# Substitutions in a minibinder against a rosid Fe2OG dioxygenase domain-containing protein

Target sequence: MTRSLGLEDNCFSDLYGNMDIRFNLYPPCPRPDLVLGFKSHSDSSLITHVLQDKEVEGLQFLKGDEWFRAPIVPDALLIIVGDQVEILSNGAFKGAVHQVVIHPDKERISVAAFCYGESYKIEPFERLVDESRPRLYRKMENYGDIFMENYQKGRRTIEEAKIYV

Starting binder sequence: SNKEVTLDVSGLSEDEALELFVSTLKEPFGDSGAVILSIEDLGDKTKRVIIYYIEDGELKKMTLTIKF

Predicted structure:
């Protein structure tokens, strides 16, 4: 069973925007093949920083059609691109699809910091749009609220942002 | 394998630095959108960033030396 504590810190709203910090505890599960600690998704954040367990892997990210485990690297941080950076970068960076698996014998902890921009509106940076790099994403307003509603309904909000020609 | 890159962003505008960071970071982030990194302050406005990423099923490493 996944446990997390939500902590919000919005006192650095200038260049940083809001930040939510979550502490996650994943107890061991004898049948890890039957459940995920956290189902596959992308984050609605700009960037998510994850301090992983010192020893126990559990985070996986999708590359093409395959899942790859995030190794434990001492004194290093896992950096996950969120949907908002995908939009801002006009697709130069993609929001990472990731999931969490459970270890059969060991508990795993992690700390995630979800960094959000200050802006109600998110659109590609003008500098990254020109004749050779056409706009690939719509301007999105109130992305976080739309994301929450779509997530609860099993919809992917980033797909609503993409311009299909 | 191990790739070493030096980026001197001192004297660059914010737009120039953005283009340089985007062009450099596209490879490690790739289509997965995630990396593992550590940052070391070398002093003298210089930072070393070590980036670990998966490419073609292999764990790879890029070392950036960034001069601000």
């Amino acid at each position: 069973m996944t446990r997390s504590l939500g902590l919000e810190d919005n006192c650095f709203s200038d260049l940083y925007g809001n930040m939510d910090i979550r502490f996650n505890l994943y107890p061991p599960c004898p049948r890890p093949d039957l459940v995920l600690g956290f189902k596959s998704h992308s984050d609605s954040s700009l960037i998510t920083h994850v301090l992983q367990d010192k020893e126990v892997e559990g985070l996986q990210f999708l590359k093409g059609d395959e899942w790859f485990r995030a190794p434990i690297v001492p004194d290093a941080l896992l950096i996950i691109v969120g949907d908002q950076v995908e939009i801002l970068s006009n697709g130069a960076f993609k929001g990472a699809v990731h999931q969490v698996v459970i270890h059969p014998d060991k508990e795993r902890i992690s700390v995630a910091a979800f960094c959000y921009g200050e802006s109600y509106k998110i659109e590609p940076f003008e500098r990254l749009v020109d004749e050779s790099r056409p706009r690939l994403y719509r301007k999105m307003e109130n992305y976080g609220d739309i994301f929450m509603e779509n997530y609860q309904k099993g919809r992917r909000t980033i797909e609503e942002a993409k311009i299909y020609v | 394998s191990n790739k070493e890159v030096t980026l001197d962003v001192s004297g660059l505008s914010e737009d120039e630095a953005l283009e340089l960071f985007v062009s450099t970071l596209k490879e490690p982030f790739g289509d997965s959108g995630a990396v593992i990194l550590s940052i070391e302050d070398l002093g003298d406005k210089t930072k070393r960033v070590i980036i670990y990423y998966i490419e073609d099923g292999e764990l790879k490493k890029m070392t950036l030396t960034i001069k601000f």

All structures and binding outcomes described here were computed, not measured.

## S32D/L37E

The predicted consequence of S32D/L37E for complex formation was a large loss. Binder S32, in a loop, had rested against target K63, while L37, on strand 2, had made a backbone hydrogen bond with target L77 and packed against I79. The variant could not be placed reliably, so its contacts were unknown, but a carboxylate plausibly suited the hydrophobic I79 poorly. The starting design remained the incumbent.

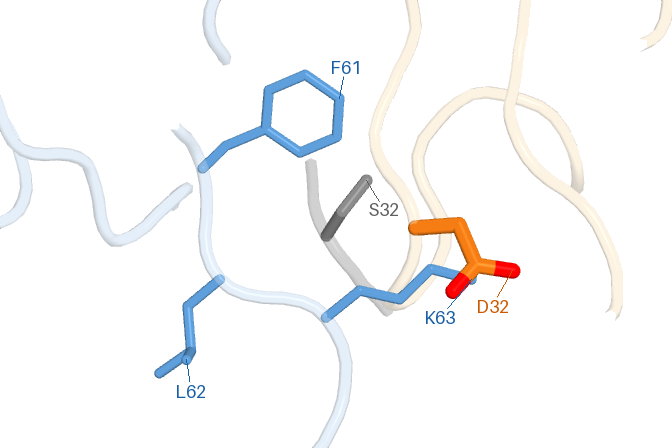
S32D near target F61, L62 and K63, with the variant laid onto the earlier pose, the old side chain gray, the new one orange and target residues blue. In every panel, a dashed line is a polar contact in that particular model; the discussion ignores those that don't recur across predictions.

## L37I/L59K

Variant L37I/L59K had lower predicted affinity than the incumbent and was dropped. I37 kept the backbone bond to target L77 and the packing against I79. On strand 4, L59 had only grazed target P71, and K59 made no lasting contact. So small a difference did not explain the decline.

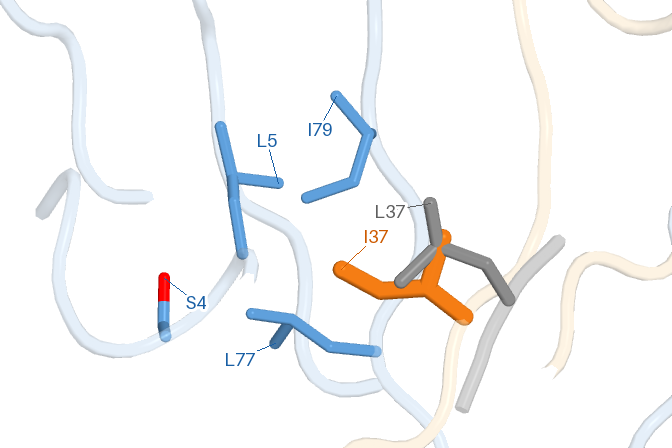
L37I beside target L5, L77 and I79.

## D31I/G33A

With D31I/G33A in place, predicted binding fell sharply, and the incumbent stood. Loop residue D31 had formed a salt bridge with target K63, and G33 a backbone hydrogen bond with target V81. No dependable pose emerged. Isoleucine removed the charge, and alanine may have crowded the target or restricted a turn that needed glycine's flexibility.

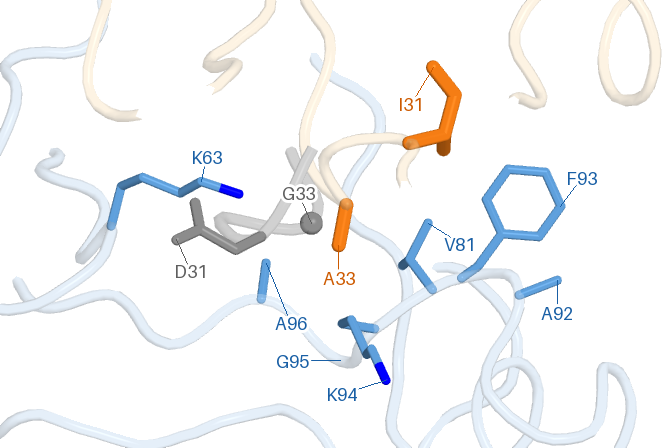
D31I and G33A near target K63, V81 and K94.

## L37V/V49Y

The L37V/V49Y variant's predicted engagement with the target strengthened, making it the incumbent. V37 preserved the contacts with target L77 and I79, and binder V22 gained packing against target L128. Position 49, on strand 3, had no persistent target contact in this model before or after. Valine's preference for strands may have helped, although isoleucine shares it and had not brought a gain alongside L59K. Neither substitution could be credited alone.

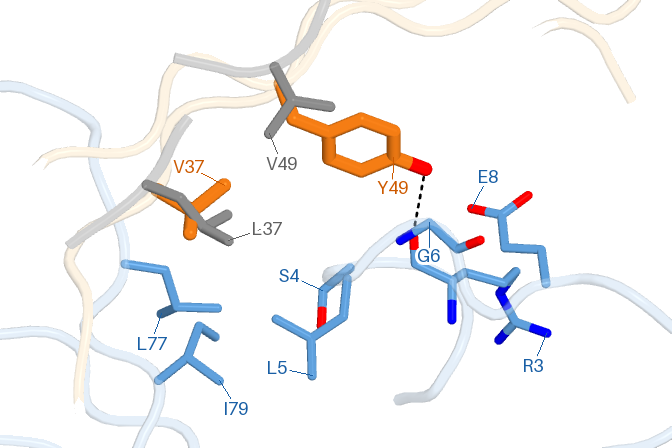
L37V and V49Y near target L5, G6, L77 and I79.

## A34V/V35F

The A34V/V35F substitutions, both on strand 2, reduced predicted affinity and were discarded. V34 added target L78 to alanine's contact with F61. F35 kept the backbone bond to target I79 but packed against V81 instead, while binder F29 lost both I79 and V81. The new ring may have displaced F29, a cost that fresh contacts from binder K26, G30 and D31 to target A92 and K94 apparently did not repay.

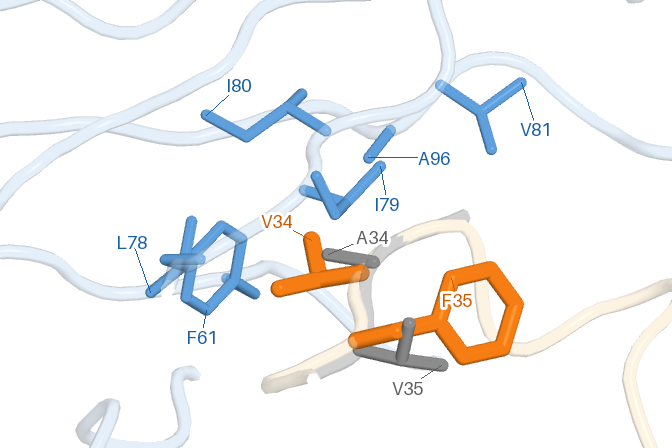
A34V and V35F among target F61, L78, I79 and V81.

## I36V/V37E

For I36V/V37E, the computed result was a large loss in binding, leaving the incumbent unchanged. On strand 2, I36 had covered target A70, P71, V73 and L78, whereas valine reached only P71 and V73. E37 retained its backbone bond to target L77 but laid a charged side chain against I79. Both designs containing E37 had fared badly, suggesting a penalty for burying that charge, though neither isolated it.

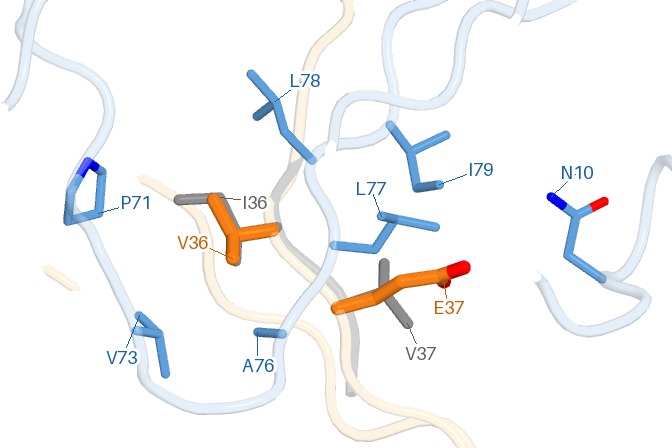
I36V and V37E against target P71, V73, L77, L78 and I79.

## I36S/Y49F

Variant I36S/Y49F showed lower modelled affinity and was not retained. The small, polar S36 touched only target V73, probably leaving the hydrophobic patch underfilled. Binder I54 also lost target F68, while Y52 gained target A76. F49, like the tyrosine before it, made no stable target contact.

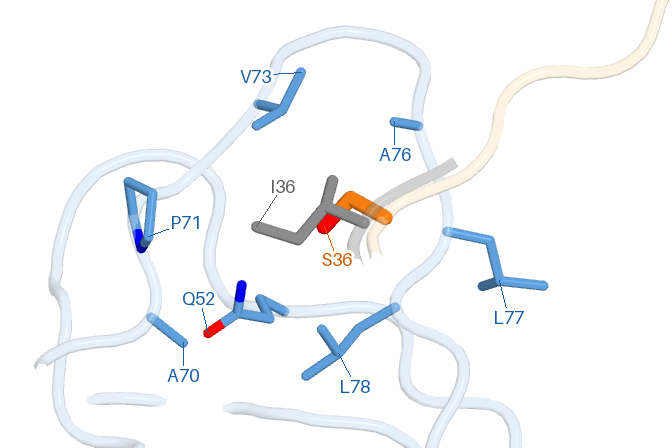
I36S facing target A70, P71, V73 and L78.

## L18K/F21N

With L18K/F21N on helix 1, predicted binding dropped steeply, so the incumbent was kept. L18 had packed against target F125, R127 and L128, and F21 had brushed F93. The pose shifted: K18 met target N10 and formed a salt bridge with target D14, while N21 skimmed N10 and C11. Binder D15, E19 and V22 lost their respective contacts with target R127, R133 and L128. Making this helix face polar probably removed its hydrophobic anchorage.

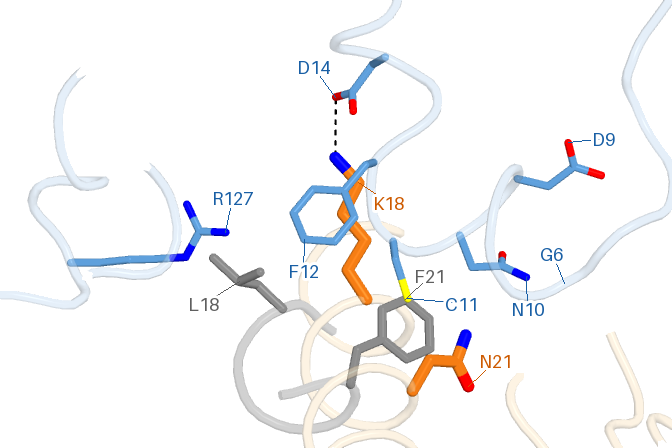
L18K and F21N near target N10, C11, F12 and D14.

## L18F/S32I

The L18F/S32I variant was predicted to engage the target more strongly and became the incumbent. F18 kept target F125 and L128 and traded R127 for M1, L88 and S89. I32 added the ring of target F61 to serine's contact with K63. Binder F68 gained target L7, although the E19 salt bridge to target R133 lapsed, as did the contacts of V22 with L128 and S38 with A76. Wider hydrophobic coverage at either substituted position could have accounted for the gain.

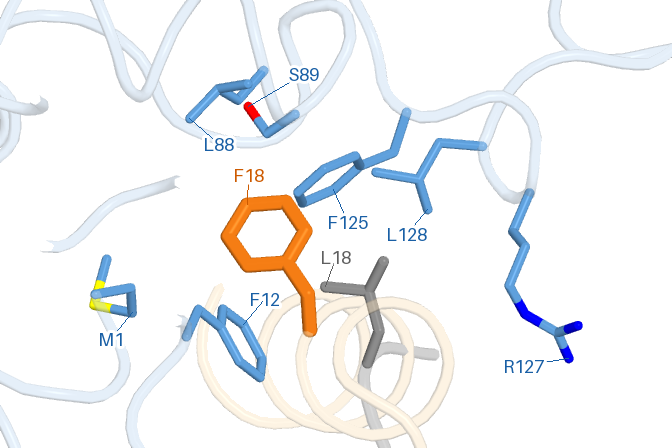
L18F among target M1, L88, S89, F125 and L128.

## G33L/V35D

The G33L/V35D substitutions greatly reduced predicted affinity and were rejected. G33 and V35 had made backbone hydrogen bonds to target V81 and I79, respectively, and the variant yielded no trustworthy pose. Leucine may have obstructed the glycine's close approach, while aspartate, a poor strand former, would have brought charge to a hydrophobic surface.

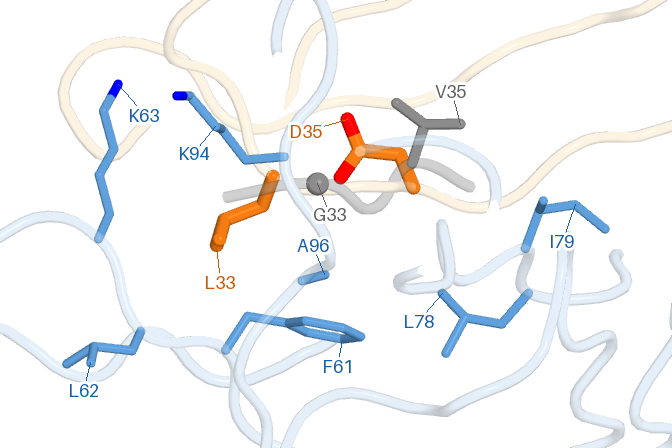
G33L and V35D near target F61, L78, I79 and A96.

## E14S/E16D

The predicted effect of E14S/E16D on complex formation was negligible, and the incumbent stayed. On helix 1, S14 gave up glutamate's packing against target F12, while D16 turned a glancing contact with target R127 into a salt bridge. Binder D15 gained target F125, but binder F21 and F68 lost target L7. These changes either offset one another or mattered little.

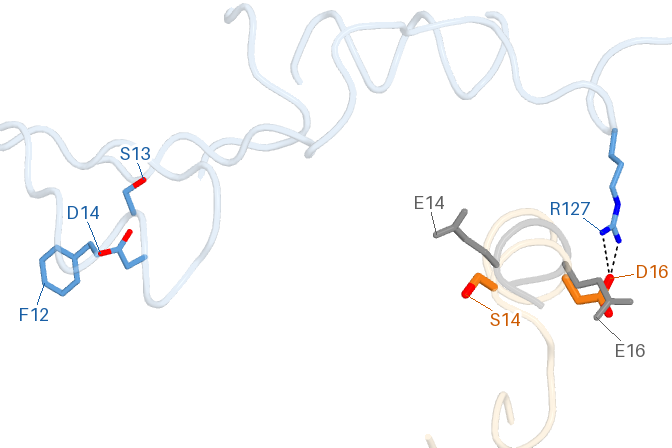
E14S and E16D beside target F12 and R127.

## F18L/D31E

Variant F18L/D31E had similar predicted affinity to the incumbent and did not replace it. L18 held target F125 and L128 but released M1, L88 and S89, while E31 lay against target K63 as aspartate had. The E19 salt bridge to target R133 and V22 packing against L128 returned, and binder L25 reached target L7. The ring at position 18 appeared dispensable.

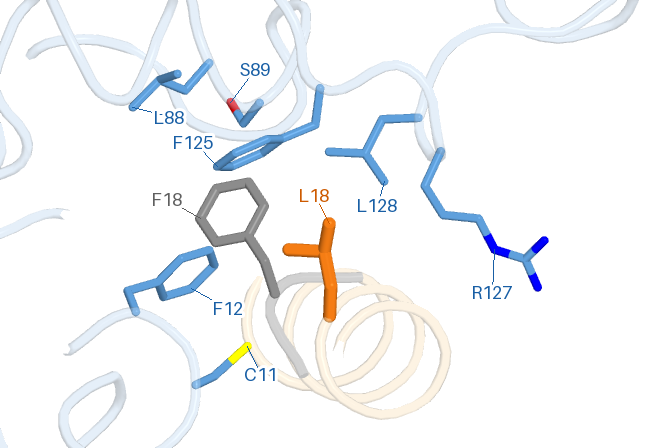
F18L near target L88, S89, F125 and L128.

## E14P/F18L

With E14P/F18L in place, modelled binding stayed level, and neither substitution was carried forward. P14 lost target F12, and proline was perhaps tolerated because it sat near the start of the helix. L18 again kept target F125 and L128, with E19 and V22 recovering the same contacts. This second neutral reversion suggested that S32I had supplied much of the earlier gain, although it was never tested alone.

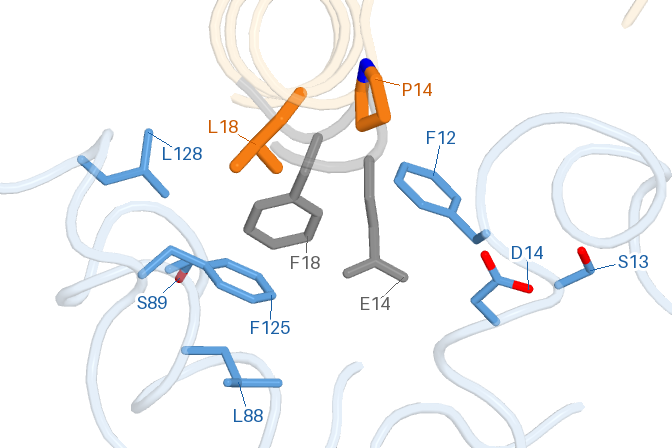
E14P and F18L near target F12, F125 and L128.

## D15I/I54A

The D15I/I54A variant's predicted engagement held steady, so the incumbent remained. I15 added target F125 to aspartate's contact with R127, and binder F18 gained target F93. On strand 3, A54 no longer reached target F68. That contact was either minor or compensated by the added helix packing.

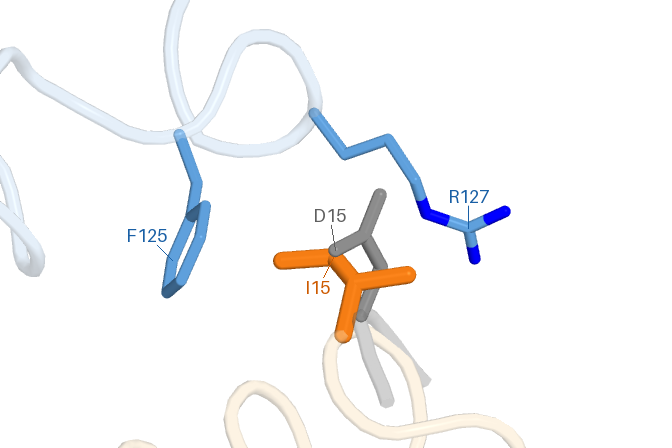
D15I beside target F125 and R127.

## V9F/F68Y

The V9F/F68Y substitutions, both in binder loops, lowered predicted affinity and were set aside. Neither residue at position 9 held a target contact, and Y68 lost phenylalanine's packing against target L7. Binder F18 lost target L88 and S89, while E19 regained its salt bridge to R133. Similar losses had occurred in neutral designs, so the contacts left this decline unexplained.

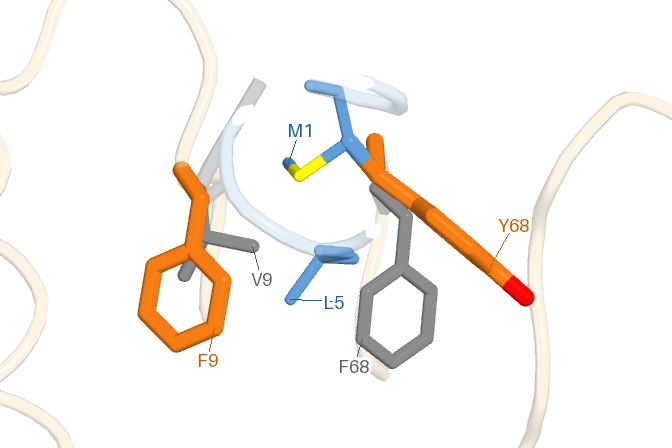
V9F and F68Y with target M1 and L5, the old binder laid onto the new pose.

## V22I/I36W

For V22I/I36W, the computed outcome was no real change in binding, and the incumbent was retained. On helix 1, I22 extended from target F93 to S89, A92 and L128. W36 kept target P71, V73 and L78, added A70, and hydrogen-bonded to Q52 and the P71 backbone. E19 regained target R133, but binder I54 lost target F68, and binder F21 and F68 lost L7. Larger hydrophobic side chains evidently fitted, without net benefit.

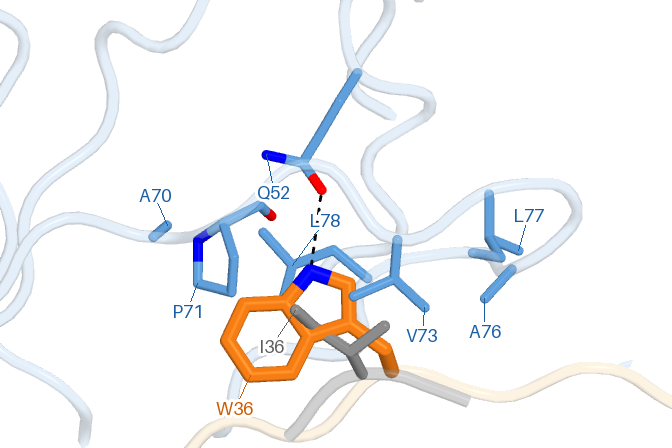
I36W among target Q52, A70, P71, V73 and L78.

## F29H/K45R

Variant F29H/K45R had far lower predicted affinity and was abandoned. At the end of helix 1, F29 had bridged target I79, V81 and F93, whereas the more polar histidine kept only F93. Loop position 45 stayed out of regular contact, making F29H the likelier cause. Binder D15 and E16 gained target F125 and R127, respectively, while binder F21 and F68 lost L7.

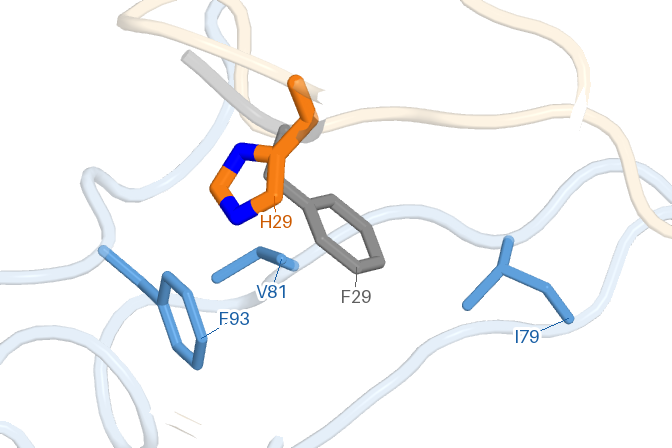
F29H facing target I79, V81 and F93.

## D15E/F18M

With D15E/F18M in place, predicted binding was about the same, and the incumbent stood. E15 packed against target F125 and R127 and hydrogen-bonded to the backbone of E126 and R127. M18 kept target F125 but otherwise moved to F12, V85 and F93. Binder V22 gained target A92 and L128, F21 exchanged L7 for F12, and binder F68 lost L7. This surface seemed to accept several hydrophobic arrangements.

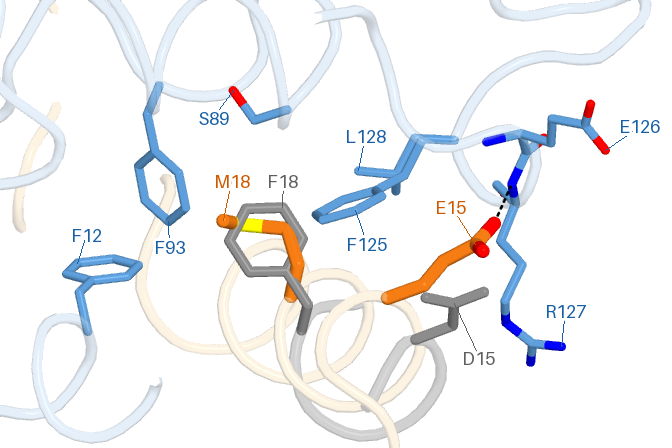
D15E and F18M near target F12, F93, F125, E126 and R127.

## The best design and what the target favors

The best design was the last incumbent, L18F/S32I/L37V/V49Y, with far better predicted binding than the start and a confidently modelled interface. In its final model, Y49 packed against target L5 and hydrogen-bonded to its backbone, contacts not seen consistently earlier.

Final binder sequence: SNKEVTLDVSGLSEDEAFELFVSTLKEPFGDIGAVIVSIEDLGDKTKRYIIYYIEDGELKKMTLTIKF

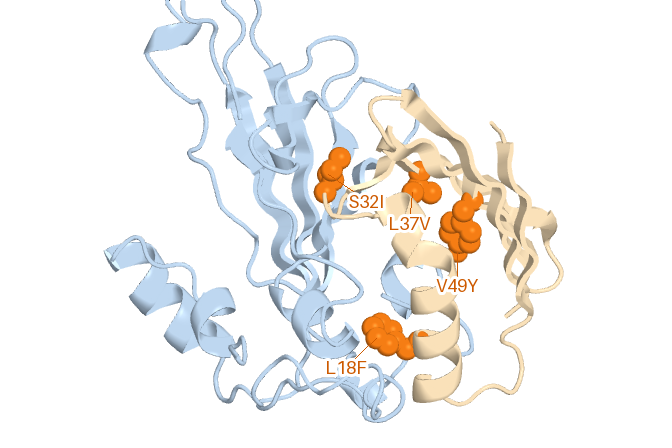
The final complex, with the target pale blue, the binder pale orange and side chains that differ from the start as orange spheres.

The predictions favored backbone pairing of binder G33, V35 and V37 with target V81, I79 and L77. Along this segment, they favored glycine at 33, compact nonpolar residues at 34, 35 and 37, and isoleucine or tryptophan at 36 to cover target P71, V73 and L78. Just before it, the preferred design placed isoleucine at 32 against target F61 and K63, with an acidic residue at 31.

On helix 1, the predictions favored phenylalanine at 29 across target I79, V81 and F93, supported by hydrophobic residues at 21, 22 and 25. Position 18 accepted leucine, phenylalanine or methionine against target F125. Positions 14 to 16 were permissive, and added polar contacts there brought no net gain.

Since every design changed two residues, the individual preferences remained inferences. The predictions most strongly disfavored designs with a side chain at 33, an acid at 35 or 37, or polar replacements on the hydrophobic helix face at 18, 21 and 29.